Researcher: The target is a phage protein from Clostridia.

Target sequence: MELSKDERIKKEIKRLKKLYKNLPKDKLSAVTSLIQNAAFMSVTLEDLQKAINENGCISTYQNGENQWGTKKSPEADVYNTMIKNYSAIIKQLTDMLPKEEQSSVKDELIDFIKAAK

Starting antibody Fv, with heavy (HC) and light (LC) chains each numbered sequentially: VH: DVQLQESGPSLVKPSQTLSLTCSVTGDSISKGFWSWIRKFPGNRLEYMGFVGGGISPYYNPSLKSRISITRDTSKNQYYLDLNSVTTEDTATYYCANDDFDYWGQGTLVTVSA VL: DIVLTQSPATLSVTPGNSVSLSCRASQSINDQLHWYQQKSHESPRLLIKYASSRASGIPSRFSGSGSGTDFTLSINSVETEDFGMYFCQQDEDLPETFGGGTKLEIK

Folding the sequences together gives this model.
């Protein structure tokens, strides 16, 4: 059975919380919104990649009867903006880890995005 | 399909180390988190800890430094070591994936002199 | 640790009747509450995830509700195959914890 988008986000939140298990509970609570935003963006970026792969980065629109044009697809526009915001959040989250874990956890987080390309 | 299978001794003497193996087929343990859970006589379940995610393992504080969870990704196996066992560690031990939608069959380990 | 209290400890029911099983958390766990069935000599089987979402292959007679601290597993028209132990489990905080279980038995 395929997971709903909401369930995929909940699963990603759980994964991220486990990666940050060594934070004190007060610090983990303080970063909960960052984790929730990162999970939402990760799942949304995955869905945008699928849409771009199916439809391309260019969409057509009708400007009148028998008049047609092209523009960058809405999915590609949102993707380009969201990947920048996502990267900023990932940096903030990575910076909260102990230095000895930052390299291995950062690769785990970034590998998800790279694999989804 | 994902399958998990516990193996190891069914009888361990007090003060010794309880060592179990979980063999996984149908999925790679190099990704995600992999857990150990135990069920005491009387139907009480206890989450013991996990390995994976590129981070140090997690151990339930109730087990403190007695527990070690490790993995061998080349064999697709992960392991439980529980040191200095007592009769209170008698339980059925399960391995499970992170979402607990796949469990091993369980192995009863009795700690007795 | 978050304590999950299940009630009743034992529930006797005639097949065909409906039942409700309770799980109460010592602090809010939002919707991070999952339900399992365990029959004798079997491993736990995931029934409900995230308080209300049925796991794959679970019959529609099983349903879950609640959020925060109070959760309910409902079984409409209990069948003979439904008898056994039922556990709730939370994964909002580590360590993950389980309830003490409810035994569902034939009346």
């Amino acid at each position: 059975m395929e997971l709903s988008k909401d369930e995929r986000i909940k699963k990603e939140i759980k994964r991220l919380k486990k990666l940050y298990k060594n934070l004190p509970k007060d610090k983990l609570s303080a970063v909960t919104s960052l984790i929730q935003n990162a999970a939402f963006m990760s799942v949304t970026l995955e869905d945008l990649q699928k849409a771009i792969n199916e439809n391309g980065c260019i969409s057509t629109y009708q400007n009148g009867e028998n008049q047609w044009g092209t523009k960058k697809s809405p999915e590609a526009d949102v993707y380009n903006t969201m990947i920048k915001n996502y990267s900023a959040i990932i940096k903030q989250l990575t910076d909260m880890l102990p230095k000895e874990e930052q390299s291995s956890v950062k690769d785990e987080l970034i590998d998800f995005i790279k694999a989804a390309k | 399909d994902v399958q998990l299978q516990e193996s190891g001794p069914s009888l361990v003497k007090p003060s010794q180390t309880l060592s179990l193996t979980c063999s996984v087929t149908g999925d790679s343990i190099s990704k995600g988190f992999w857990s150990w859970i135990r069920k005491f006589p009387g139907n009480r379940l206890e989450y013991m800890g996990f390995v994976g995610g590129g981070i140090s393992p997690y151990y339930n504080p109730s087990l403190k430094s007695r527990i070690s969870i490790t993995r061998d990704t080349s064999k697709n196996q992960y392991y439980l070591d529980l040191n200095s066992v007592t009769t209170e560690d008698t339980a059925t031990y399960y391995c499970a994936n992170d979402d607990f939608d796949y469990w091993g069959q369980g192995t009863l380990v009795t700690v007795s002199a | 640790d978050i304590v999950l209290t299940q009630s009743p400890a034992t529930l006797s029911v005639t097949p065909g009747n409906s039942v409700s099983l309770s799980c109460r958390a010592s602090q809010s766990i939002n919707d991070q509450l999952h339900w399992y069935q365990q029959k004798s000599h079997e491993s736990p089987r995931l029934l409900i995830k995230y308080a209300s979402s049925r796991a794959s292959g679970i019959p529609s007679r099983f349903s879950g509700s609640g959020s925060g601290t109070d959760f309910t597993l409902s079984i409409n028209s209990v069948e003979t195959e439904d008898f056994g132990m039922y556990f709730c489990q939370q994964d909002e905080d580590l360590p993950e914890t389980f309830g003490g279980g409810t035994k569902l038995e034939i009346k």

Modeller: All structures and binding outcomes here are computed, not measured.

Researcher: What happens with HC Gly54 to Leu together with HC Asp98 to Glu?

Modeller: Predicted affinity falls sharply. Originally, the Gly54 backbone hydrogen-bonds to target Ser104 in CDR-H2, while Asp98 in CDR-H3 forms a salt bridge with target Lys18 and a backbone hydrogen bond to Lys14. The candidate cannot be placed reliably, so neither mutation can be singled out, and the starting design remains the current lead.

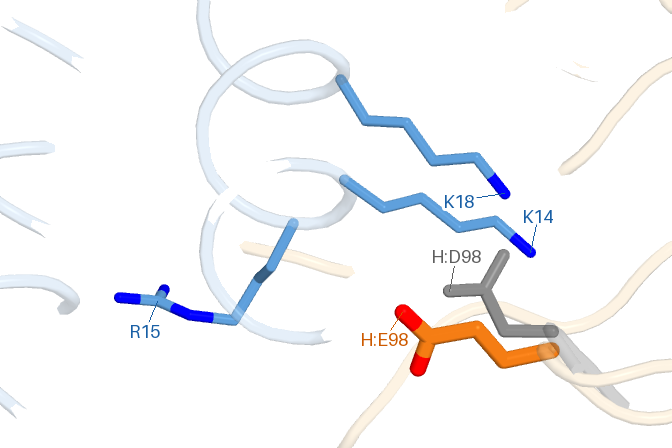
HC Asp98 to Glu is overlaid on the earlier pose near target Lys14, Arg15 and Lys18, with the old side chain gray, the new one orange and target residues blue. Dashes in these pictures mark polar contacts in a single prediction; only those that persist from model to model count as bonds in the text.

Researcher: How about HC Ile55 to Val, in CDR-H2?

Modeller: Predicted affinity rises. Isoleucine rests against target Leu19 and Lys21, whereas valine keeps Leu19 and meets Glu101 instead. The smaller branched side chain may fit more comfortably while preserving the hydrophobic contact. This candidate becomes the current lead.

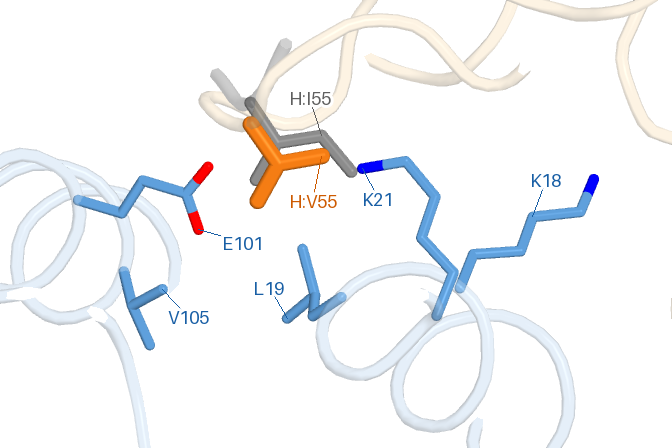
HC Ile55 to Val is shown with target Leu19, Lys21 and Glu101.

Researcher: And HC Gly53 to Leu, in the same loop?

Modeller: Predicted affinity is essentially unchanged. Glycine only grazes target Leu19 and Glu108, and leucine packs against both as well as Arg15. However, hydrogen bonds from HC Gly54 to target Ser104 and from the HC Ser56 side chain to target Lys21 disappear, perhaps offsetting the added packing. Glycine stays.

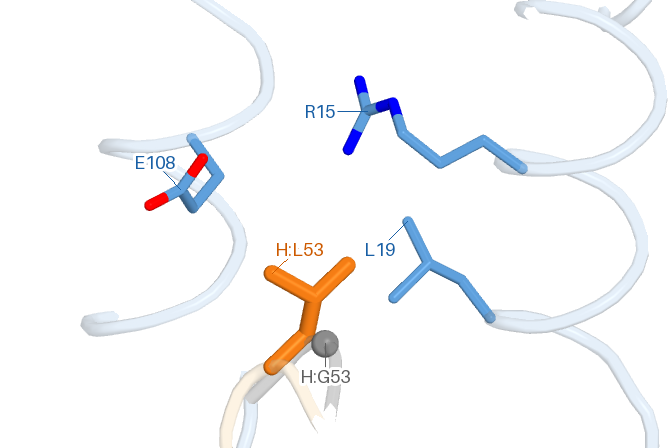
HC Gly53 to Leu is shown with target Arg15, Leu19 and Glu108.

Researcher: What does HC Lys31 to Pro do in CDR-H1?

Modeller: It is predicted to impair binding. The lysine forms a salt bridge with target Asp111, while proline makes no lasting contact. Losing that charge pair is the likely cost, although proline may also constrain the loop. The current lead keeps its lysine.

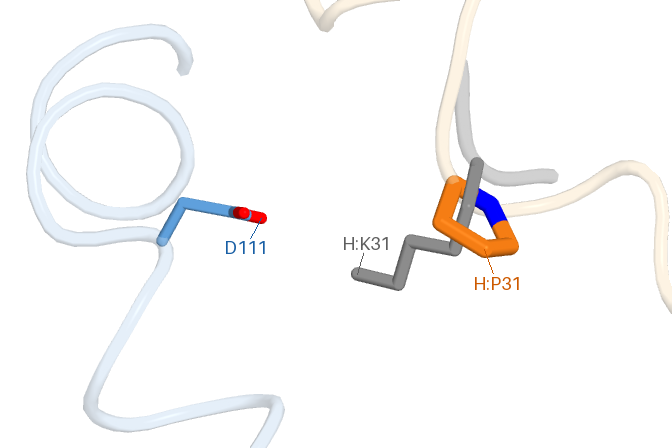
HC Lys31 to Pro is shown with target Asp111.

Researcher: Suppose HC Gly54 to Thr is paired with HC Tyr58 to Phe.

Modeller: Predicted affinity decreases. Threonine exchanges glycine's backbone hydrogen bond to target Ser104 for packing against Leu19 and a hydrogen bond to Lys21. Phenylalanine lies against target Lys21 just as tyrosine does. Farther away, HC Lys31 loses its salt bridge to target Asp111, which may explain the decline, though I cannot assign it to either mutation. Neither is kept.

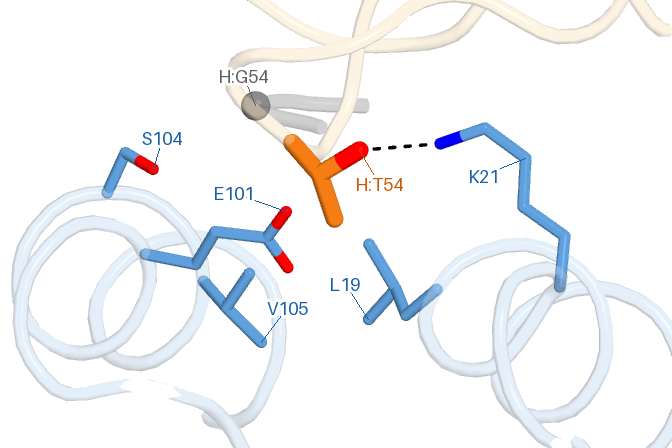
HC Gly54 to Thr is shown with target Leu19, Lys21 and Ser104.

Researcher: What about HC Phe50 to Tyr, in CDR-H2?

Modeller: Predicted affinity holds about level. Either ring packs against target Lys18 and Lys21, whose long carbon chains suit an aromatic surface. Tyrosine adds a hydrogen bond to the Lys18 backbone, but the HC Ser56 side chain loses its bond to target Lys21, so the effects may cancel. Phenylalanine stays.

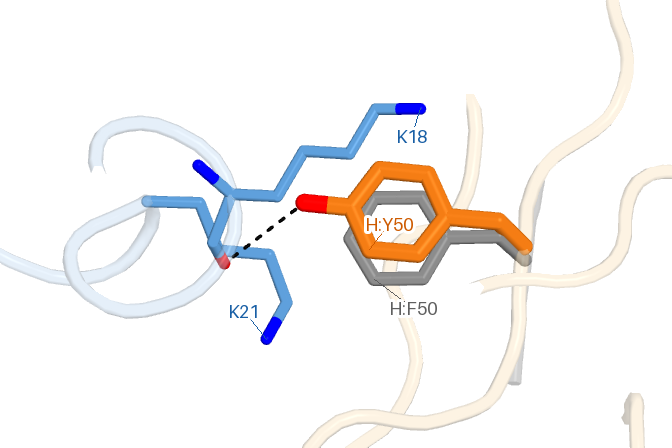
HC Phe50 to Tyr is shown with target Lys18 and Lys21.

Researcher: How does HC Gly53 to Met fare?

Modeller: This mutation is expected to enhance affinity. Methionine turns glycine's marginal contact into packing against target Arg15, Leu19 and Glu108, and HC Lys31 now also rests on target Glu108. The HC Gly54 bond to target Ser104 goes, as it does with leucine, but the HC Ser56 bond to target Lys21 survives. A flexible, unbranched side chain may fill this space with less disturbance. Met53 joins Val55 in the current lead.

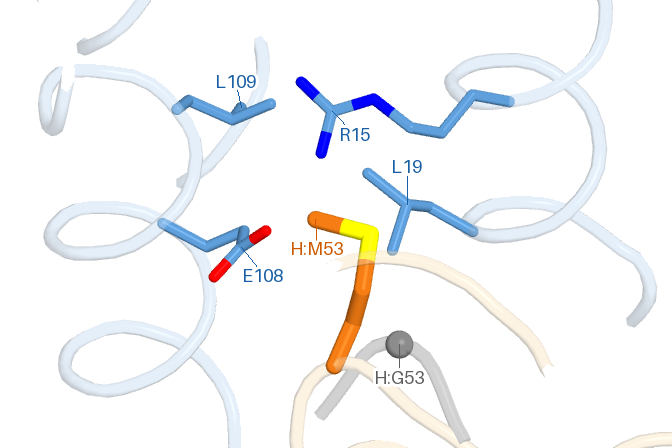
HC Gly53 to Met is shown with target Arg15, Leu19, Glu108 and Leu109.

Researcher: What comes of HC Phe33 to Leu with LC Leu94 to Ala?

Modeller: The pair is predicted to impair binding severely. In the current lead, Phe33 in CDR-H1 lies against target Arg15, Lys18 and Leu19, while Leu94 in CDR-L3 just brushes target Lys21. Both mutations remove hydrophobic bulk, but without a dependable model of the complex, the cause is unresolved. Neither carries forward.

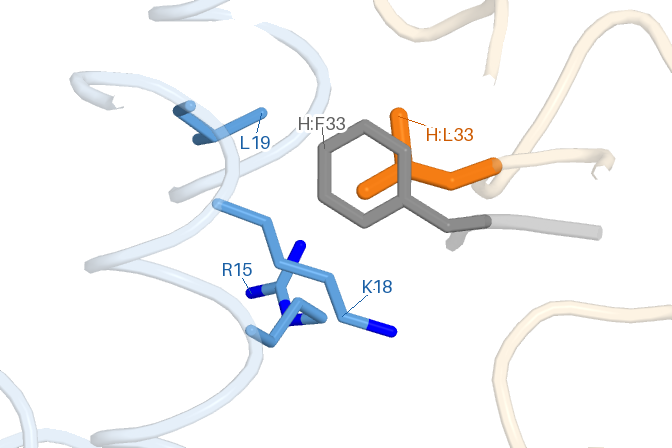
HC Phe33 to Leu is shown with target Arg15, Lys18 and Leu19.

Researcher: And HC Phe50 to Leu alongside LC Ser53 to Thr?

Modeller: Predicted affinity drops steeply. Beforehand, the Phe50 ring supports target Lys18 and Lys21, and Ser53 in CDR-L2 hydrogen-bonds to target Glu7. Removing the ring or crowding that bond could each matter, but the candidate's placement is too uncertain to tell. The current lead stands.

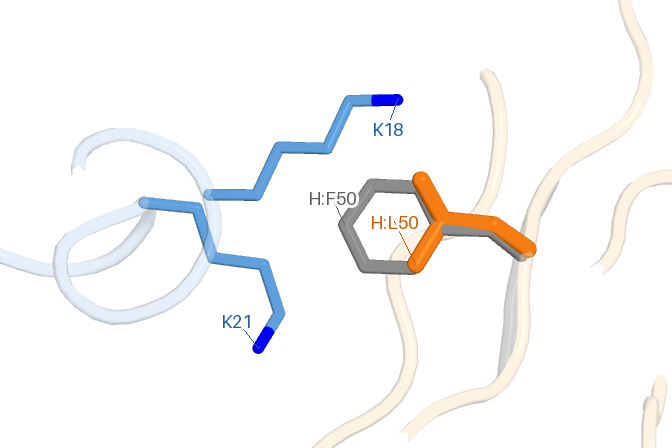
HC Phe50 to Leu is overlaid on the earlier pose near target Lys18 and Lys21.

Researcher: What about LC Asp31 to Glu, in CDR-L1, with LC Tyr50 to Phe, in CDR-L2?

Modeller: Predicted affinity increases. Asp31 has a salt bridge to target Lys10, which the longer glutamate only skims. Phenylalanine preserves tyrosine's packing against target Glu7 and Lys10, suggesting the hydroxyl is dispensable. These contacts do not explain the gain, and neither mutation can take the credit alone. Both enter the current lead.

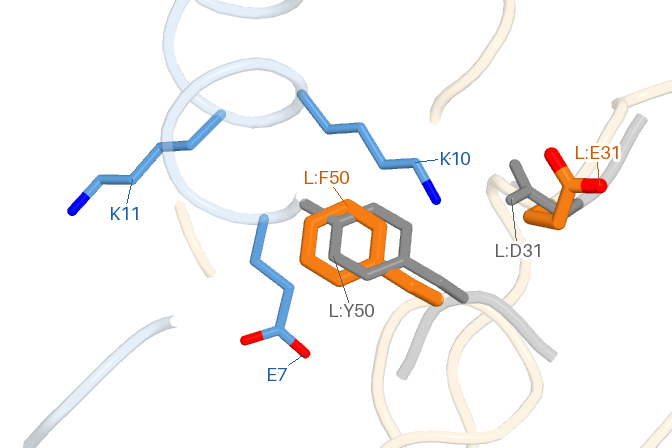
LC Tyr50 to Phe and LC Asp31 to Glu are shown with target Glu7, Lys10 and Lys11.

Researcher: How does HC Ser56 to Asn compare?

Modeller: Predicted affinity barely moves. Asparagine retains this CDR-H2 position's backbone hydrogen bonds to target Lys21 and Glu101, but lacks serine's side-chain bonds to Lys21 and Asn22. HC Val55 also slips off target Leu19. The backbone may matter more here than the hydroxyl. Serine remains.

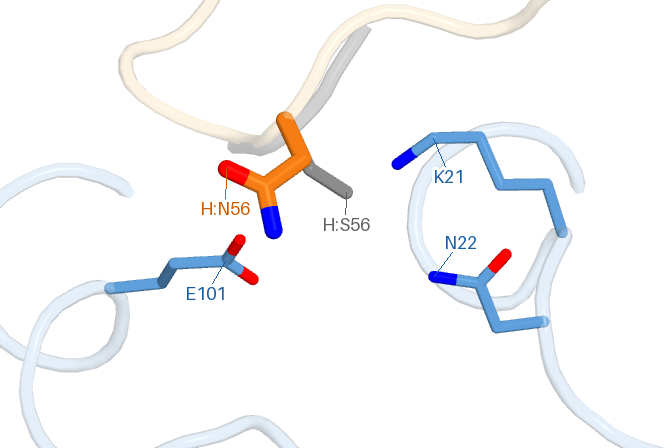
HC Ser56 to Asn is shown with target Lys21, Asn22 and Glu101.

Researcher: What happens with HC Val55 to Arg?

Modeller: It is expected to reduce affinity greatly. Valine sits against target Leu19 and Glu101, whereas arginine makes only glancing contact with Ser104. Meanwhile, HC Lys31 loses its salt bridge to target Asp111, HC Gly32 its backbone bond to target Glu108, and HC Met53 its packing on target Leu19. A long, charged side chain seems to unsettle this patch, so valine stays.

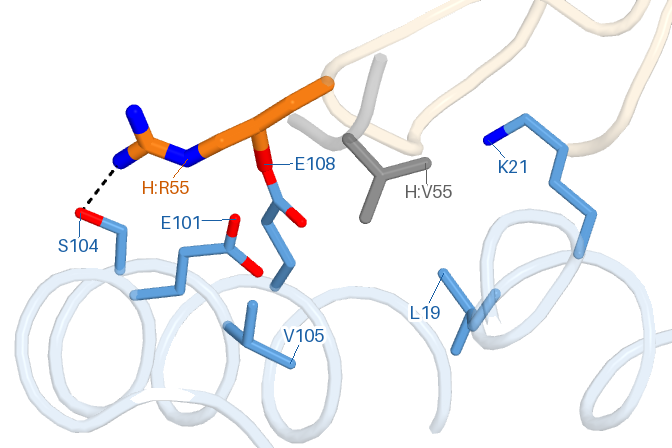
HC Val55 to Arg is shown with target Leu19, Glu101 and Ser104.

Researcher: And HC Asp98 to Gly?

Modeller: Predicted affinity falls. Glycine keeps the backbone hydrogen bond to target Lys14 and adds another to Lys18, but gives up aspartate's packing and salt bridge with Lys18. LC Glu92 also loses its backbone bond to target Lys17. Backbone bonding apparently cannot replace the acidic side chain, which the current lead retains.

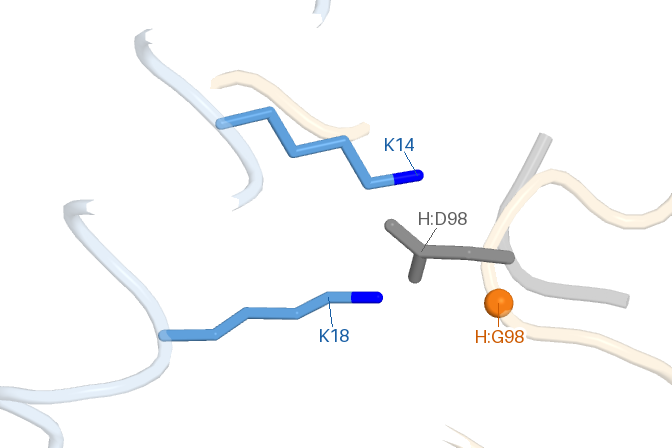
HC Asp98 to Gly is shown with target Lys14 and Lys18.

Researcher: What if HC Phe33 to Leu comes with LC Asp91 to Pro?

Modeller: There is a large decrease in predicted affinity. The candidate replaces the ring against target Arg15, Lys18 and Leu19, along with a CDR-L3 aspartate that packs against and forms a salt bridge with target Lys14. Proline removes that charge and restricts the backbone, but no trustworthy arrangement emerges to show which change matters. Both mutations are set aside.

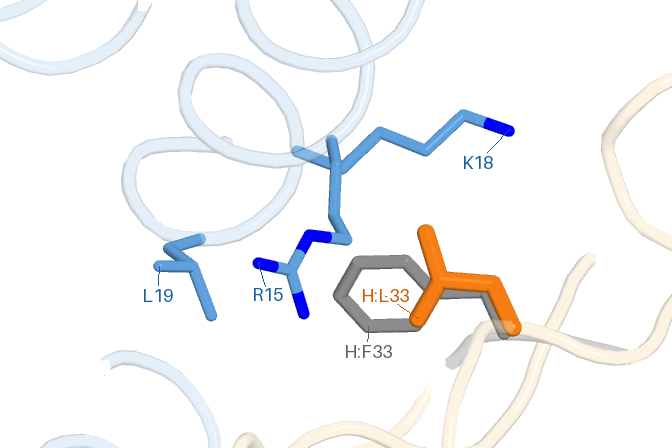
HC Phe33 to Leu is overlaid on the earlier pose near target Arg15, Lys18 and Leu19.

Researcher: What does LC Glu92 to Gln do in CDR-L3?

Modeller: The swap is expected to reduce affinity. Glutamine keeps the backbone hydrogen bond to target Lys17 but cannot form glutamate's salt bridge. HC Gly32 also loses its bond to target Glu108, and HC Met53 its packing on target Arg15. Since the two side chains are similar in shape, charge probably makes the difference. Glutamate stays.

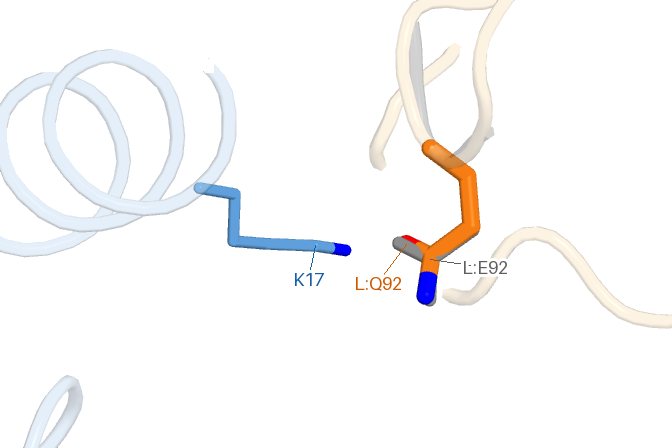
LC Glu92 to Gln is shown with target Lys17.

Researcher: How about HC Phe33 to Leu with HC Ser56 to Asn?

Modeller: Predicted affinity stays roughly the same. Leucine holds target Lys18 but loses the ring's contacts with Arg15 and Leu19. Asparagine keeps the backbone bonds and trades serine's side-chain bonds to target Lys21 and Asn22 for a bond to Glu101. Target Lys14 gains a salt bridge with HC Asp99 and loses its bridge with LC Glu96. Leu33 is thus tolerated in this setting, so its earlier partner mutations may account for those steep losses. The current lead is unchanged.

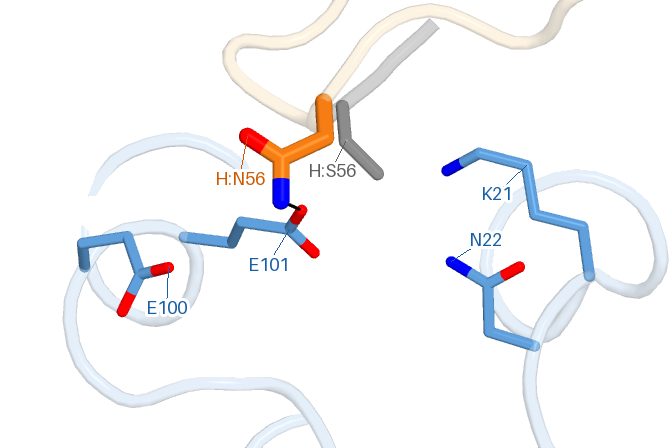
HC Ser56 to Asn is shown with target Lys21, Asn22 and Glu101.

Researcher: Which design is best overall?

Modeller: It carries HC Ile55 to Val, HC Gly53 to Met, LC Asp31 to Glu and LC Tyr50 to Phe. Its predicted affinity is far above that of the starting design, with moderate confidence in the modelled interface.

Final sequences: VH: DVQLQESGPSLVKPSQTLSLTCSVTGDSISKGFWSWIRKFPGNRLEYMGFVGMGVSPYYNPSLKSRISITRDTSKNQYYLDLNSVTTEDTATYYCANDDFDYWGQGTLVTVSA VL: DIVLTQSPATLSVTPGNSVSLSCRASQSINEQLHWYQQKSHESPRLLIKFASSRASGIPSRFSGSGSGTDFTLSINSVETEDFGMYFCQQDEDLPETFGGGTKLEIK

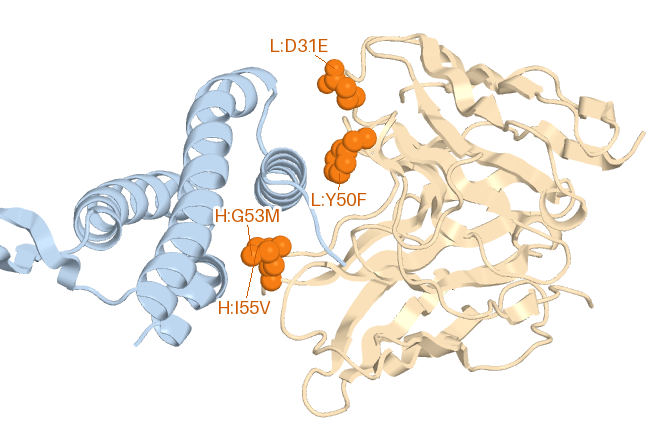
The final complex shows the target in pale blue and the binder in pale orange, with side chains that differ from the start as orange spheres.

Researcher: What does this target want from a binder?

Modeller: The predictions favor acidic side chains along its lysine-rich helix. HC Asp98 at target Lys18 and LC Glu92 at target Lys17 have the clearest support, joined by HC Asp99 at target Lys11, LC Asp91 at target Lys14, and LC Glu96 at target Lys14 and Lys18. Conversely, target Asp111 favors the positive charge of HC Lys31.

Around target Leu19, they favor hydrophobic packing: flexible methionine at HC 53, compact valine at HC 55, and phenylalanine at HC 33, where leucine can be tolerated. Aromatic rings suit HC 50, against target Lys18 and Lys21, and LC 50, against target Glu7 and Lys10. HC 56 accepts serine or asparagine, with its backbone bonding to target Lys21 and Glu101.

The predictions argue against neutralizing HC Asp98 or LC Glu92, placing arginine at HC 55, or putting proline at HC 31. Replacing HC Gly54, HC Phe50 with leucine, LC Asp91 or LC Leu94 also warrants caution, though that evidence comes only from paired mutations.